# Minibinder mutations at the interface with YerC/YecD

The target is the TrpR-related protein YerC/YecD from Gammaproteobacteria.

Target sequence: MKSHHTTKQESLQHLLHAISLLKSTEEAAAFFTDLCTPAELEAMADRWQVVPLLRKGMPYRTIHDETGVSVTTITRVARCLSLGSGGYNLIYERQENT

Starting binder sequence: LSEAEKARLRNIIRSIFGVMDGLAEPYGATMPKLEAKAERGESEEEAEAREELARRHFKVFDALTALAARIIRRIQAS

Structure prediction before any mutation:
């Protein structure tokens, strides 16, 4: 009997571990291109490009007009920066220190 | 600040983003239609109304974002 499904939490942890093994932008591109549809990649890139703009204090209208990213998406990124897990802030700050 | 006070402030932040979400949904439904009409032809009055809608919408968003940021800084300073 197949009673031992990997739980959603275990499956997520396996994915996160795989991501943690990436060593370069080239490896990340290959992995995420295999993992994701083009639409999924575009959505993730949209969210990430908003992060530094919000951190720099750019007004929402300017972000929307310059990126084409929806106001709903900008608001959700802002919520994550304020109330989220800190992952966006961590990576943004790491980039700023290089 | 006490843990109870921090919890109240976090709830206020959640409420602020709830208001922003409630404003963002109708804007996202309405503005693309107005922009498509503008490409096909709009009056000067229609153009001004469209621009005013955007101005008022984003002014409110920027104010709410700034308020949330001030509250977050107060939590972090305590």
């Amino acid at each position: 009997m197949k009673s031992h499904h990997t739980t959603k939490q275990e499956s997520l942890q396996h994915l996160l571990h795989a991501i943690s093994l990436l060593k370069s932008t080239e490896e990340a591109a290959a992995f995420f291109t295999d993992l994701c549809t083009p639409a999924e990649l575009e959505a993730m890139a949209d969210r990430w490009q908003v992060v530094p703009l919000l951190r720099k204090g750019m007004p929402y209208r300017t972000i929307h007009d310059e990126t084409g990213v929806s106001v709903t998406t900008i608001t959700r990124v802002a919520r994550c920066l304020s109330l989220g897990s800190g992952g966006y802030n961590l990576i943004y700050e790491r980039q700023e220190n290089t | 600040l006490s843990e109870a006070e921090k919890a109240r402030l976090r709830n206020i932040i959640r409420s602020i983003f709830g208001v922003m979400d409630g404003l963002a949904e109708p804007y996202g439904a309405t503005m693309p239609k107005l922009e498509a009409k503008a490409e096909r032809g709009e009056s000067e009055e229609e153009a001004e109304a469209r621009e005013e809608l955007a101005r008022r919408h984003f002014k409110v968003f920027d104010a709410l974002t700034a308020l949330a940021a001030r509250i977050i800084r107060r939590i972090q300073a305590s």

Every structure and every effect on binding described here is computed, not measured in an experiment.

## Around target Tyr60 and Val71

Phe58, on the binder's second helix, rests against target Tyr60, Arg61, His64 and Val71, so if I introduce F58E, does predicted binding go down? Yes, it drops. The mutant cannot be placed reliably on the target, so its contacts are unknown. A charged glutamate is probably a poor substitute for a ring covering so much surface. The starting sequence remains the working design.

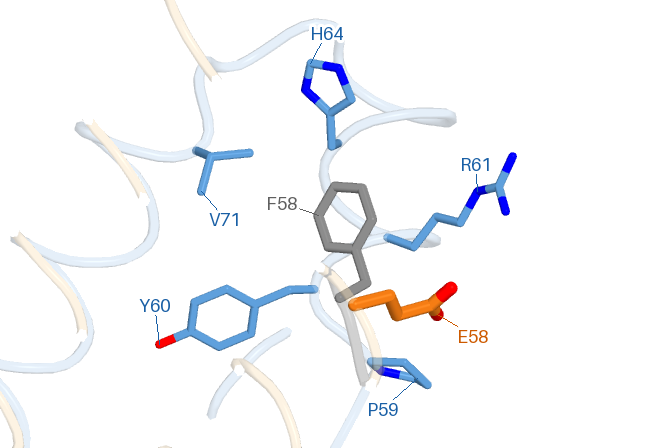
F58E, laid onto the earlier design's pose, with the old side chain gray, the new one orange, and target Pro59, Tyr60, Arg61, His64 and Val71 blue. Only one of the repeated predictions is pictured each time, with dashes for its possible hydrogen bonds; a bond that most other predictions lack is treated as absent in the text.

Gly28, on the binder's first helix, has no lasting contact with the target. Does G28D improve the modelled fit? Yes, predicted binding improves greatly. Asp28 lies against target Ser70 and Val71 and hydrogen-bonds to the backbone of Val71 and Thr72, as well as to the Thr72 side chain. These two residues begin a helix, where exposed backbone NH groups likely welcome a carboxylate. Binder Ala24 also settles against both, although binder Asp21 loses its salt bridge to target Arg79 and binder Asp62 loosens from target Pro59 and Tyr60. G28D joins the working design.

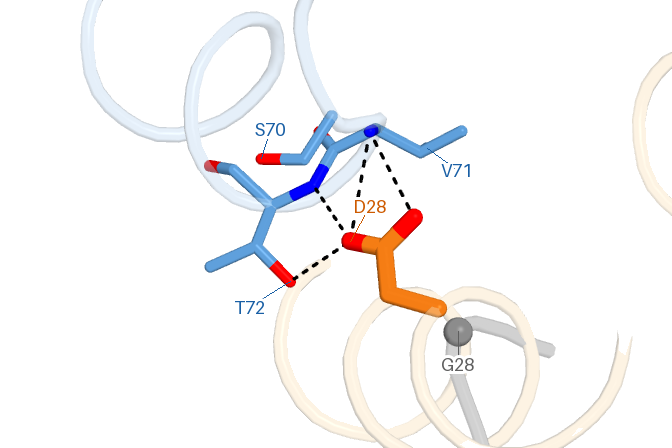
G28D beside target Ser70, Val71 and Thr72.

Binder Ala24 now sits against target Val71 and Thr72. If we introduce A24L, should we expect the binder to improve? No, expect a steep decline. Leu24 reaches target Val71 and Thr75, but binder Asp28 loses its packing on Ser70 and Val71 and its bond to the Val71 backbone. The larger side chain seems to wedge the aspartate away, and contacts gained elsewhere do not compensate. Ala24 stays.

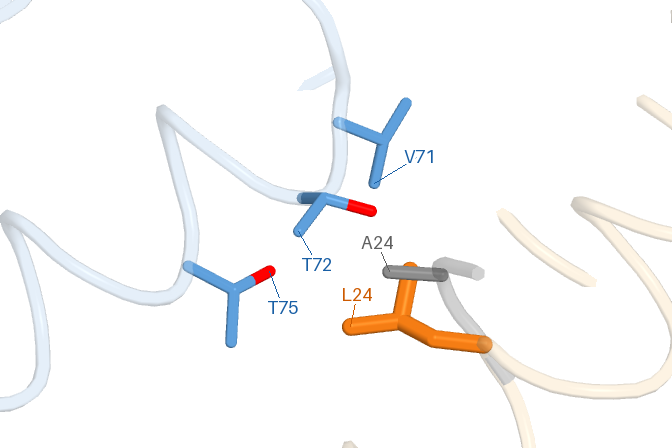
A24L beside target Val71, Thr72 and Thr75.

Binder Asp28 holds the target from Ser70 to Thr72, so if I introduce D28E, does predicted binding go down? Yes, it drops. Glu28 keeps the Ser70 contact and the bond to the Val71 backbone but makes no hydrogen bond to Thr72, which binder Ala24 also leaves. The charge is unchanged, so the extra methylene probably misplaces the carboxylate. Asp28 is kept.

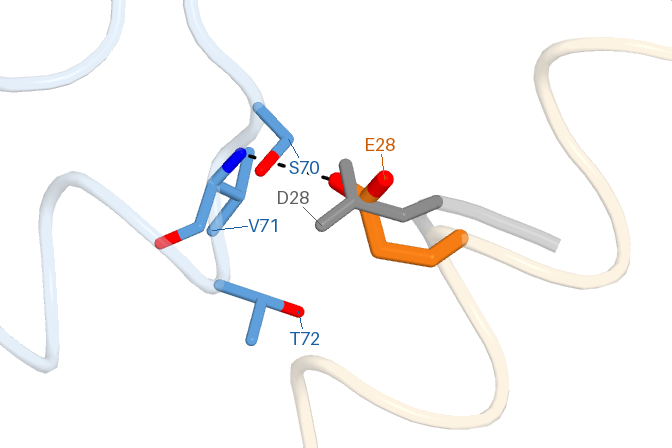
D28E with target Ser70, Val71 and Thr72.

In the working design, binder Asp62 only grazes target Pro59 and Tyr60. Does D62I improve complementarity there? No, predicted binding worsens sharply, and the mutation is set aside. Ile62 finds no stable partner. So little contact is lost that it hardly explains the size of the effect, though Tyr60 also begins a target helix and may favor a negative charge nearby.

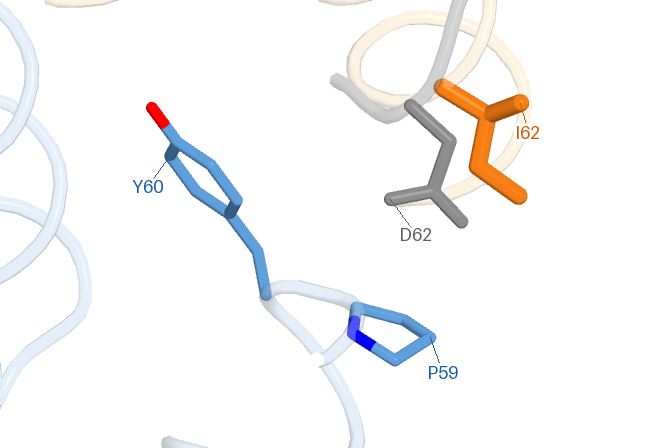
D62I near target Pro59 and Tyr60.

Binder Ala54 lies just within reach of target Arg61. If we introduce A54I, should we expect an improvement? No, expect no meaningful change. Ile54 does lean on Arg61, but covering part of a flexible, charged side chain may be worth little. The working design keeps alanine.

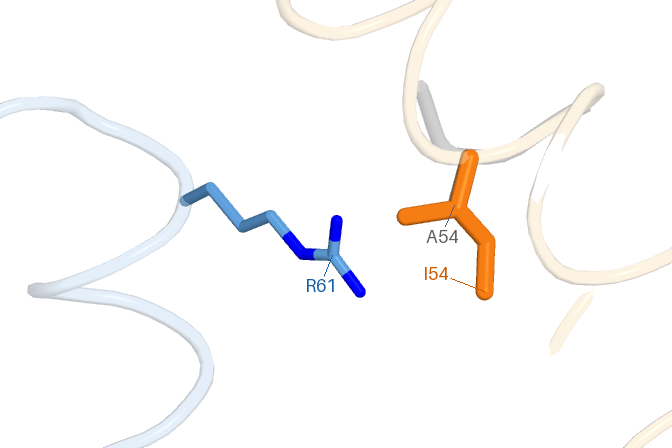
A54I next to target Arg61.

Binder Asp28 engages target Ser70, Val71 and Thr72, while binder Thr30 and Ile75 have no regular partners on the target. If I introduce D28E/T30A/I75L, does predicted binding go down? Yes, it drops a long way, and none of the mutations is kept. Glu28 touches all three target residues but again lacks the hydrogen bonds to Thr72, while binder Ala30 and Leu75 stay out of the interface. The direction agrees with D28E alone, but the contacts do not explain the larger loss.

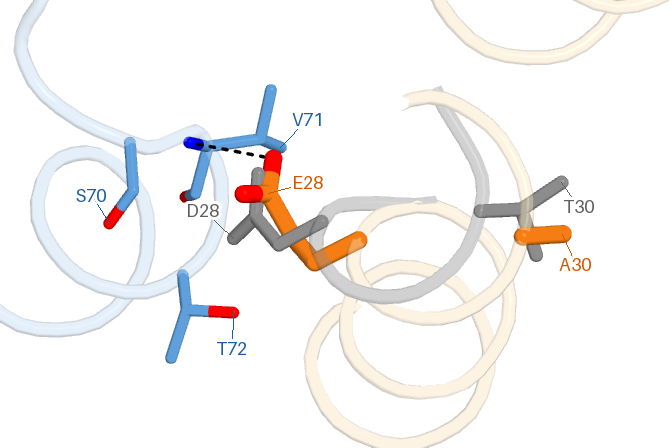
D28E/T30A with target Ser70, Val71 and Thr72.

## From target Tyr60 across to Leu83

Binder Phe58 covers target Tyr60, Arg61, His64 and Val71, binder Thr65 touches Tyr60, and binder Ile72 meets target Ser82. Does F58H/T65H/I72L improve the modelled fit? No, predicted binding worsens. His58 keeps Tyr60 and Arg61 but gives up His64 and Val71, His65 touches target Tyr60 and Ala78, and Leu72 stays on Ser82. The smaller, more polar ring at 58 is a plausible cause, though this mutant cannot separate the three effects. The working design is unchanged.

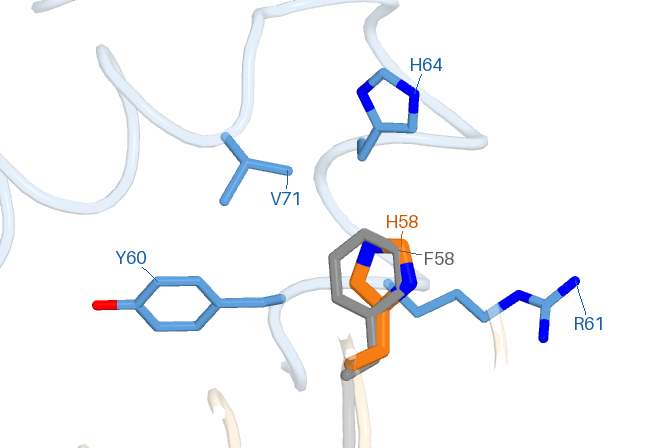
F58H among target Tyr60, Arg61, His64 and Val71.

Binder Thr65 rests on target Tyr60 without a hydrogen bond in the working design. If we introduce T65H alone, should we expect the binder to improve? Yes, a large improvement is expected. His65 both packs against Tyr60 and hydrogen-bonds to it, and binder Asp62 regains its hold on target Pro59 and the Tyr60 backbone. A compact polar ring probably suits tyrosine, which offers both an aromatic surface and a hydroxyl. This suggests that the preceding mutant's decline involves F58H, I72L or both. T65H is carried forward.

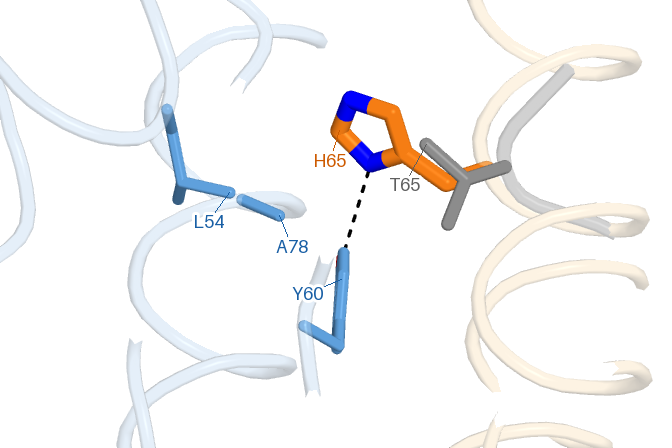
T65H with target Leu54, Tyr60 and Ala78.

Binder Phe17 lies across target Ala78, Arg79 and Ser82, binder Met20 touches target Tyr60 and Thr75, and binder Glu51 forms a salt bridge with target Arg61. If I introduce F17G/M20S/E51Y, does predicted binding go down? Yes, it falls steeply. Gly17 scarcely reaches Arg79, Ser20 retains only Thr75, and Tyr51 has no settled contact. Lost nonpolar bulk, the missing salt bridge and a helix-loosening glycine could each contribute. New polar contacts from binder Asp21 do not rescue the mutant, which is dropped.

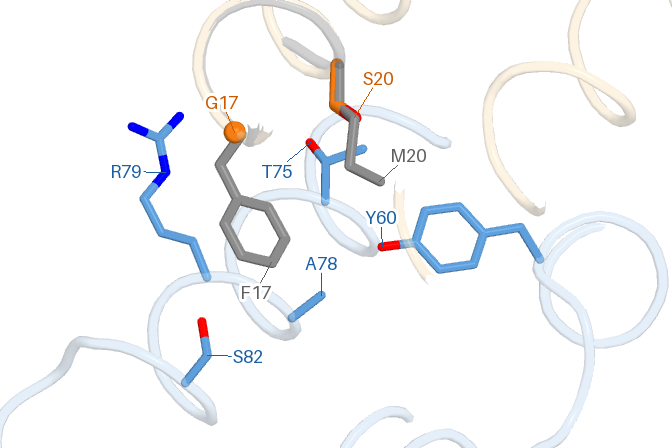
F17G/M20S with target Tyr60, Thr75, Ala78, Arg79 and Ser82.

With binder Phe17 spanning target Ala78, Arg79 and Ser82, does the single mutation F17Q improve complementarity? No, predicted binding is much worse. Gln17 still touches Arg79 and hydrogen-bonds to Ser82, but no longer covers Ala78. Binder Asp21 also swaps a salt bridge with target Arg76 for one with Arg79. This stretch of target helix appears to favor a broad nonpolar face over an added hydrogen bond, so Phe17 stays.

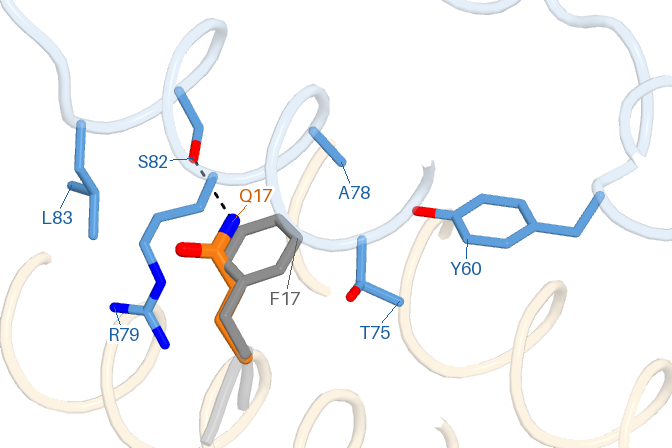
F17Q with target Tyr60, Thr75, Ala78, Arg79, Ser82 and Leu83.

Binder Ile13 makes a hydrophobic contact with target Leu83. If we introduce I13Y, should we expect a better binder? No, expect a large decline. Tyr13 touches target Ser82 and Leu83 and hydrogen-bonds to Ser82, but binder Phe17 loses Ser82, binder Arg14 loses Leu83, and the bridge from binder Asp21 to target Arg76 breaks. The bulky ring probably makes its contacts at its neighbors' expense. Ile13 is retained.

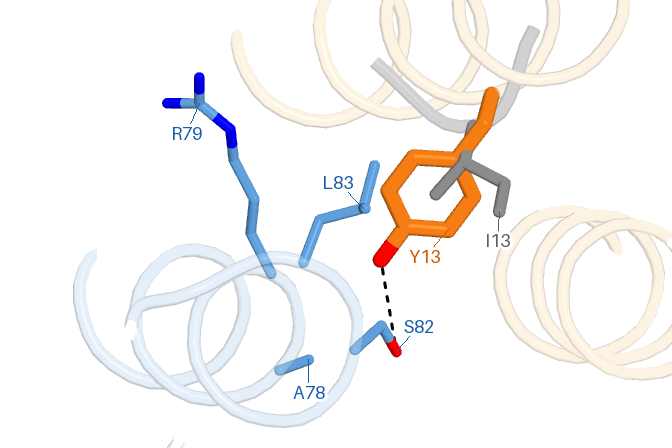
I13Y beside target Ala78, Arg79, Ser82 and Leu83.

## The middle of the binder's second helix

Binder Asp62 now sits against target Pro59 and hydrogen-bonds to the Tyr60 backbone, so if I introduce D62L, does predicted binding go down? Yes, it drops heavily. Leu62 makes no persistent contact. Leucine is branched much like aspartate, but its side chain cannot accept a hydrogen bond. Together with D62I, this points to a need for a polar, probably acidic, group at the start of this target helix. Asp62 stays.

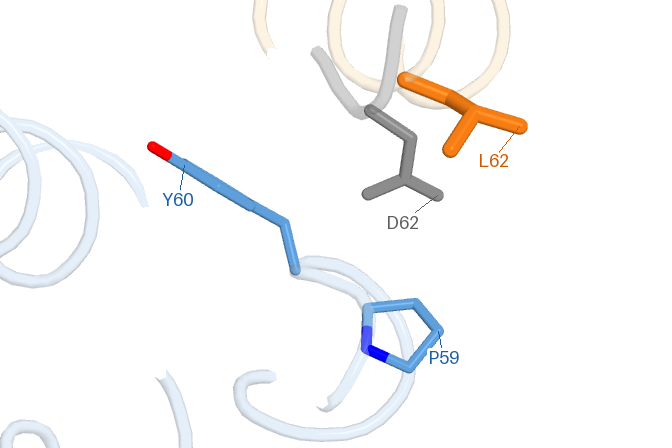
D62L near target Pro59 and Tyr60.

Binder Phe61 presses against target Tyr60 and Val71. Does F61P improve the modelled fit? No, predicted binding worsens greatly, and the mutation is not kept. Pro61 only brushes Tyr60, and a new contact between binder Tyr27 and target His64 does not make up the difference. Proline also lacks the backbone NH that a helix relies on, so it may disturb the segment carrying binder Phe58, Asp62 and His65.

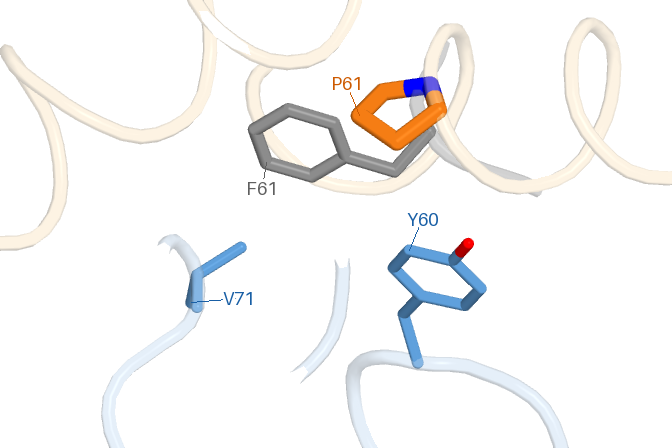
F61P with target Tyr60 and Val71.

Binder Arg10 and Glu25 make only glancing contact with target Leu83 and Thr72, respectively, while binder Phe61 rests on target Tyr60 and Val71. If we introduce R10Y/E25D/F61V, should we expect an improvement? No, expect about the same result. Tyr10 packs against Leu83, Asp25 hydrogen-bonds to Thr72, and Val61 keeps Tyr60 but loses Val71. Gains may offset a loss, or all three changes may be minor. In this combination, at least, position 61 can do without a ring. The working design stays as it is.

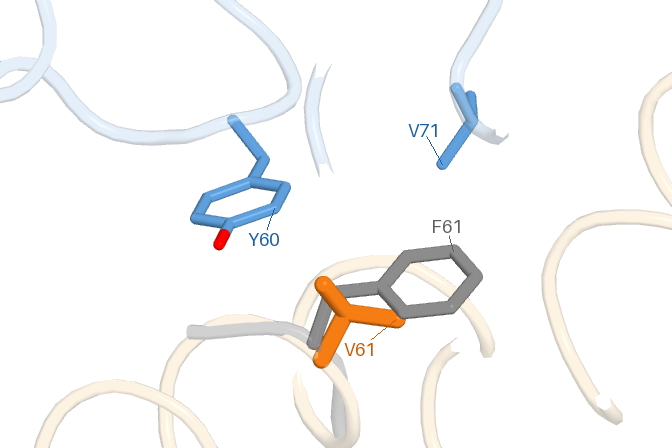
F61V with target Tyr60 and Val71.

Binder Asp21 forms a salt bridge with target Arg76, binder Phe61 touches target Tyr60 and Val71, and binder Ile72 meets target Ser82. If I introduce D21E/F61M/I72L, does predicted binding go down? No, it goes up. Glu21 only skims target Thr75, Arg76 and Arg79, Met61 lies against Tyr60 and Thr75, and Leu72 keeps Ser82. Flexible methionine may fit well between its two partners, but no mutant tests any of these changes alone, so the credit belongs to the set. All three enter the working design.

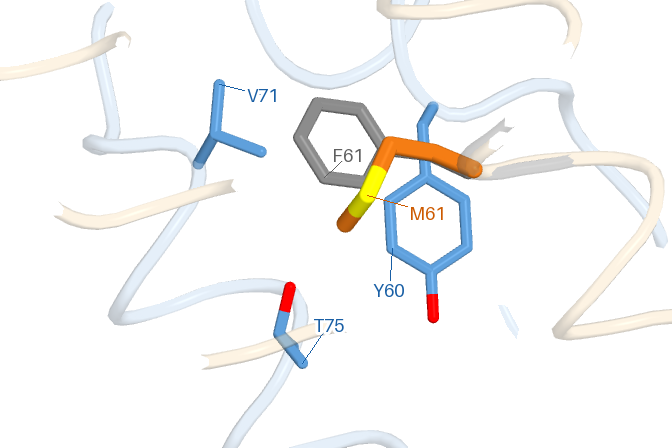
F61M with target Tyr60, Val71 and Thr75.

Binder His65 both touches and hydrogen-bonds to target Tyr60. Does H65W improve complementarity at the interface? No, predicted binding worsens. Trp65 spreads over target Leu54, Tyr60 and Ala78, but the hydrogen bond is gone. That bond, or the fit of the smaller ring, seems to matter more than wider coverage, and His65 is kept.

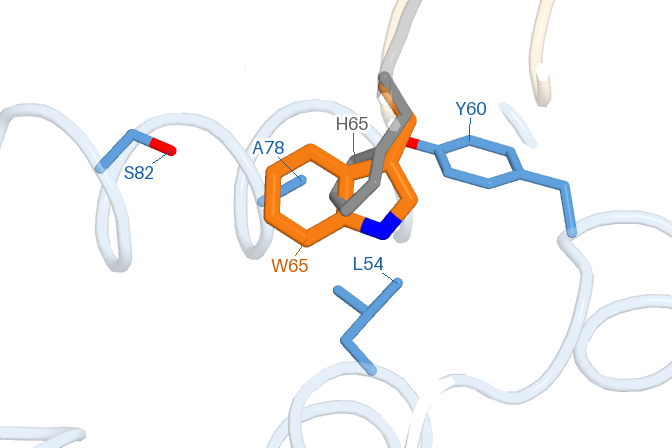
H65W with target Leu54, Tyr60, Ala78 and Ser82.

## The interface as a whole

The best design of the series carries D21E/G28D/F61M/T65H/I72L. It is predicted to bind far better than the starting sequence, and its interface is modelled with confidence.

Its sequence: LSEAEKARLRNIIRSIFGVMEGLAEPYDATMPKLEAKAERGESEEEAEAREELARRHFKVMDALHALAARILRRIQAS

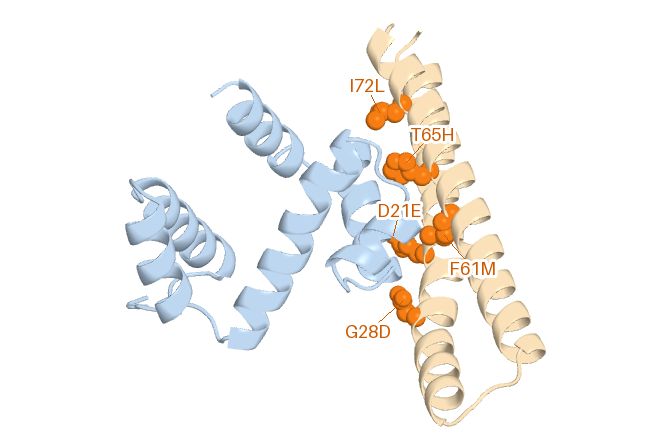
The whole final complex, with the target pale blue, the binder pale orange and the side chains that differ from the start as orange spheres.

The predictions favor an aspartate facing the start of each of two target helices: binder Asp28 at Val71 and Thr72, and binder Asp62 at Tyr60. Glutamate appears too long at 28, and neither isoleucine nor leucine can stand in at 62. A small residue at binder position 24 seems to let Asp28 come close.

Around target Tyr60, they favor phenylalanine at binder position 58, a hydrogen-bonding histidine at 65 and a nonpolar side chain other than proline at 61. Along target Ala78 to Leu83, they favor binder Phe17 with the moderately sized Ile13 beside it. Binder Met20, Tyr27 and Leu72 add packing and Glu51 pairs with target Arg61, though their individual worth is untested.

The changes to avoid, by these predictions, are polar replacements for the binder's phenylalanines at 17 and 58, and oversized side chains at 13, 24 and 65. A new contact is not expected to help when it displaces the packing or hydrogen bonds that carry the interface.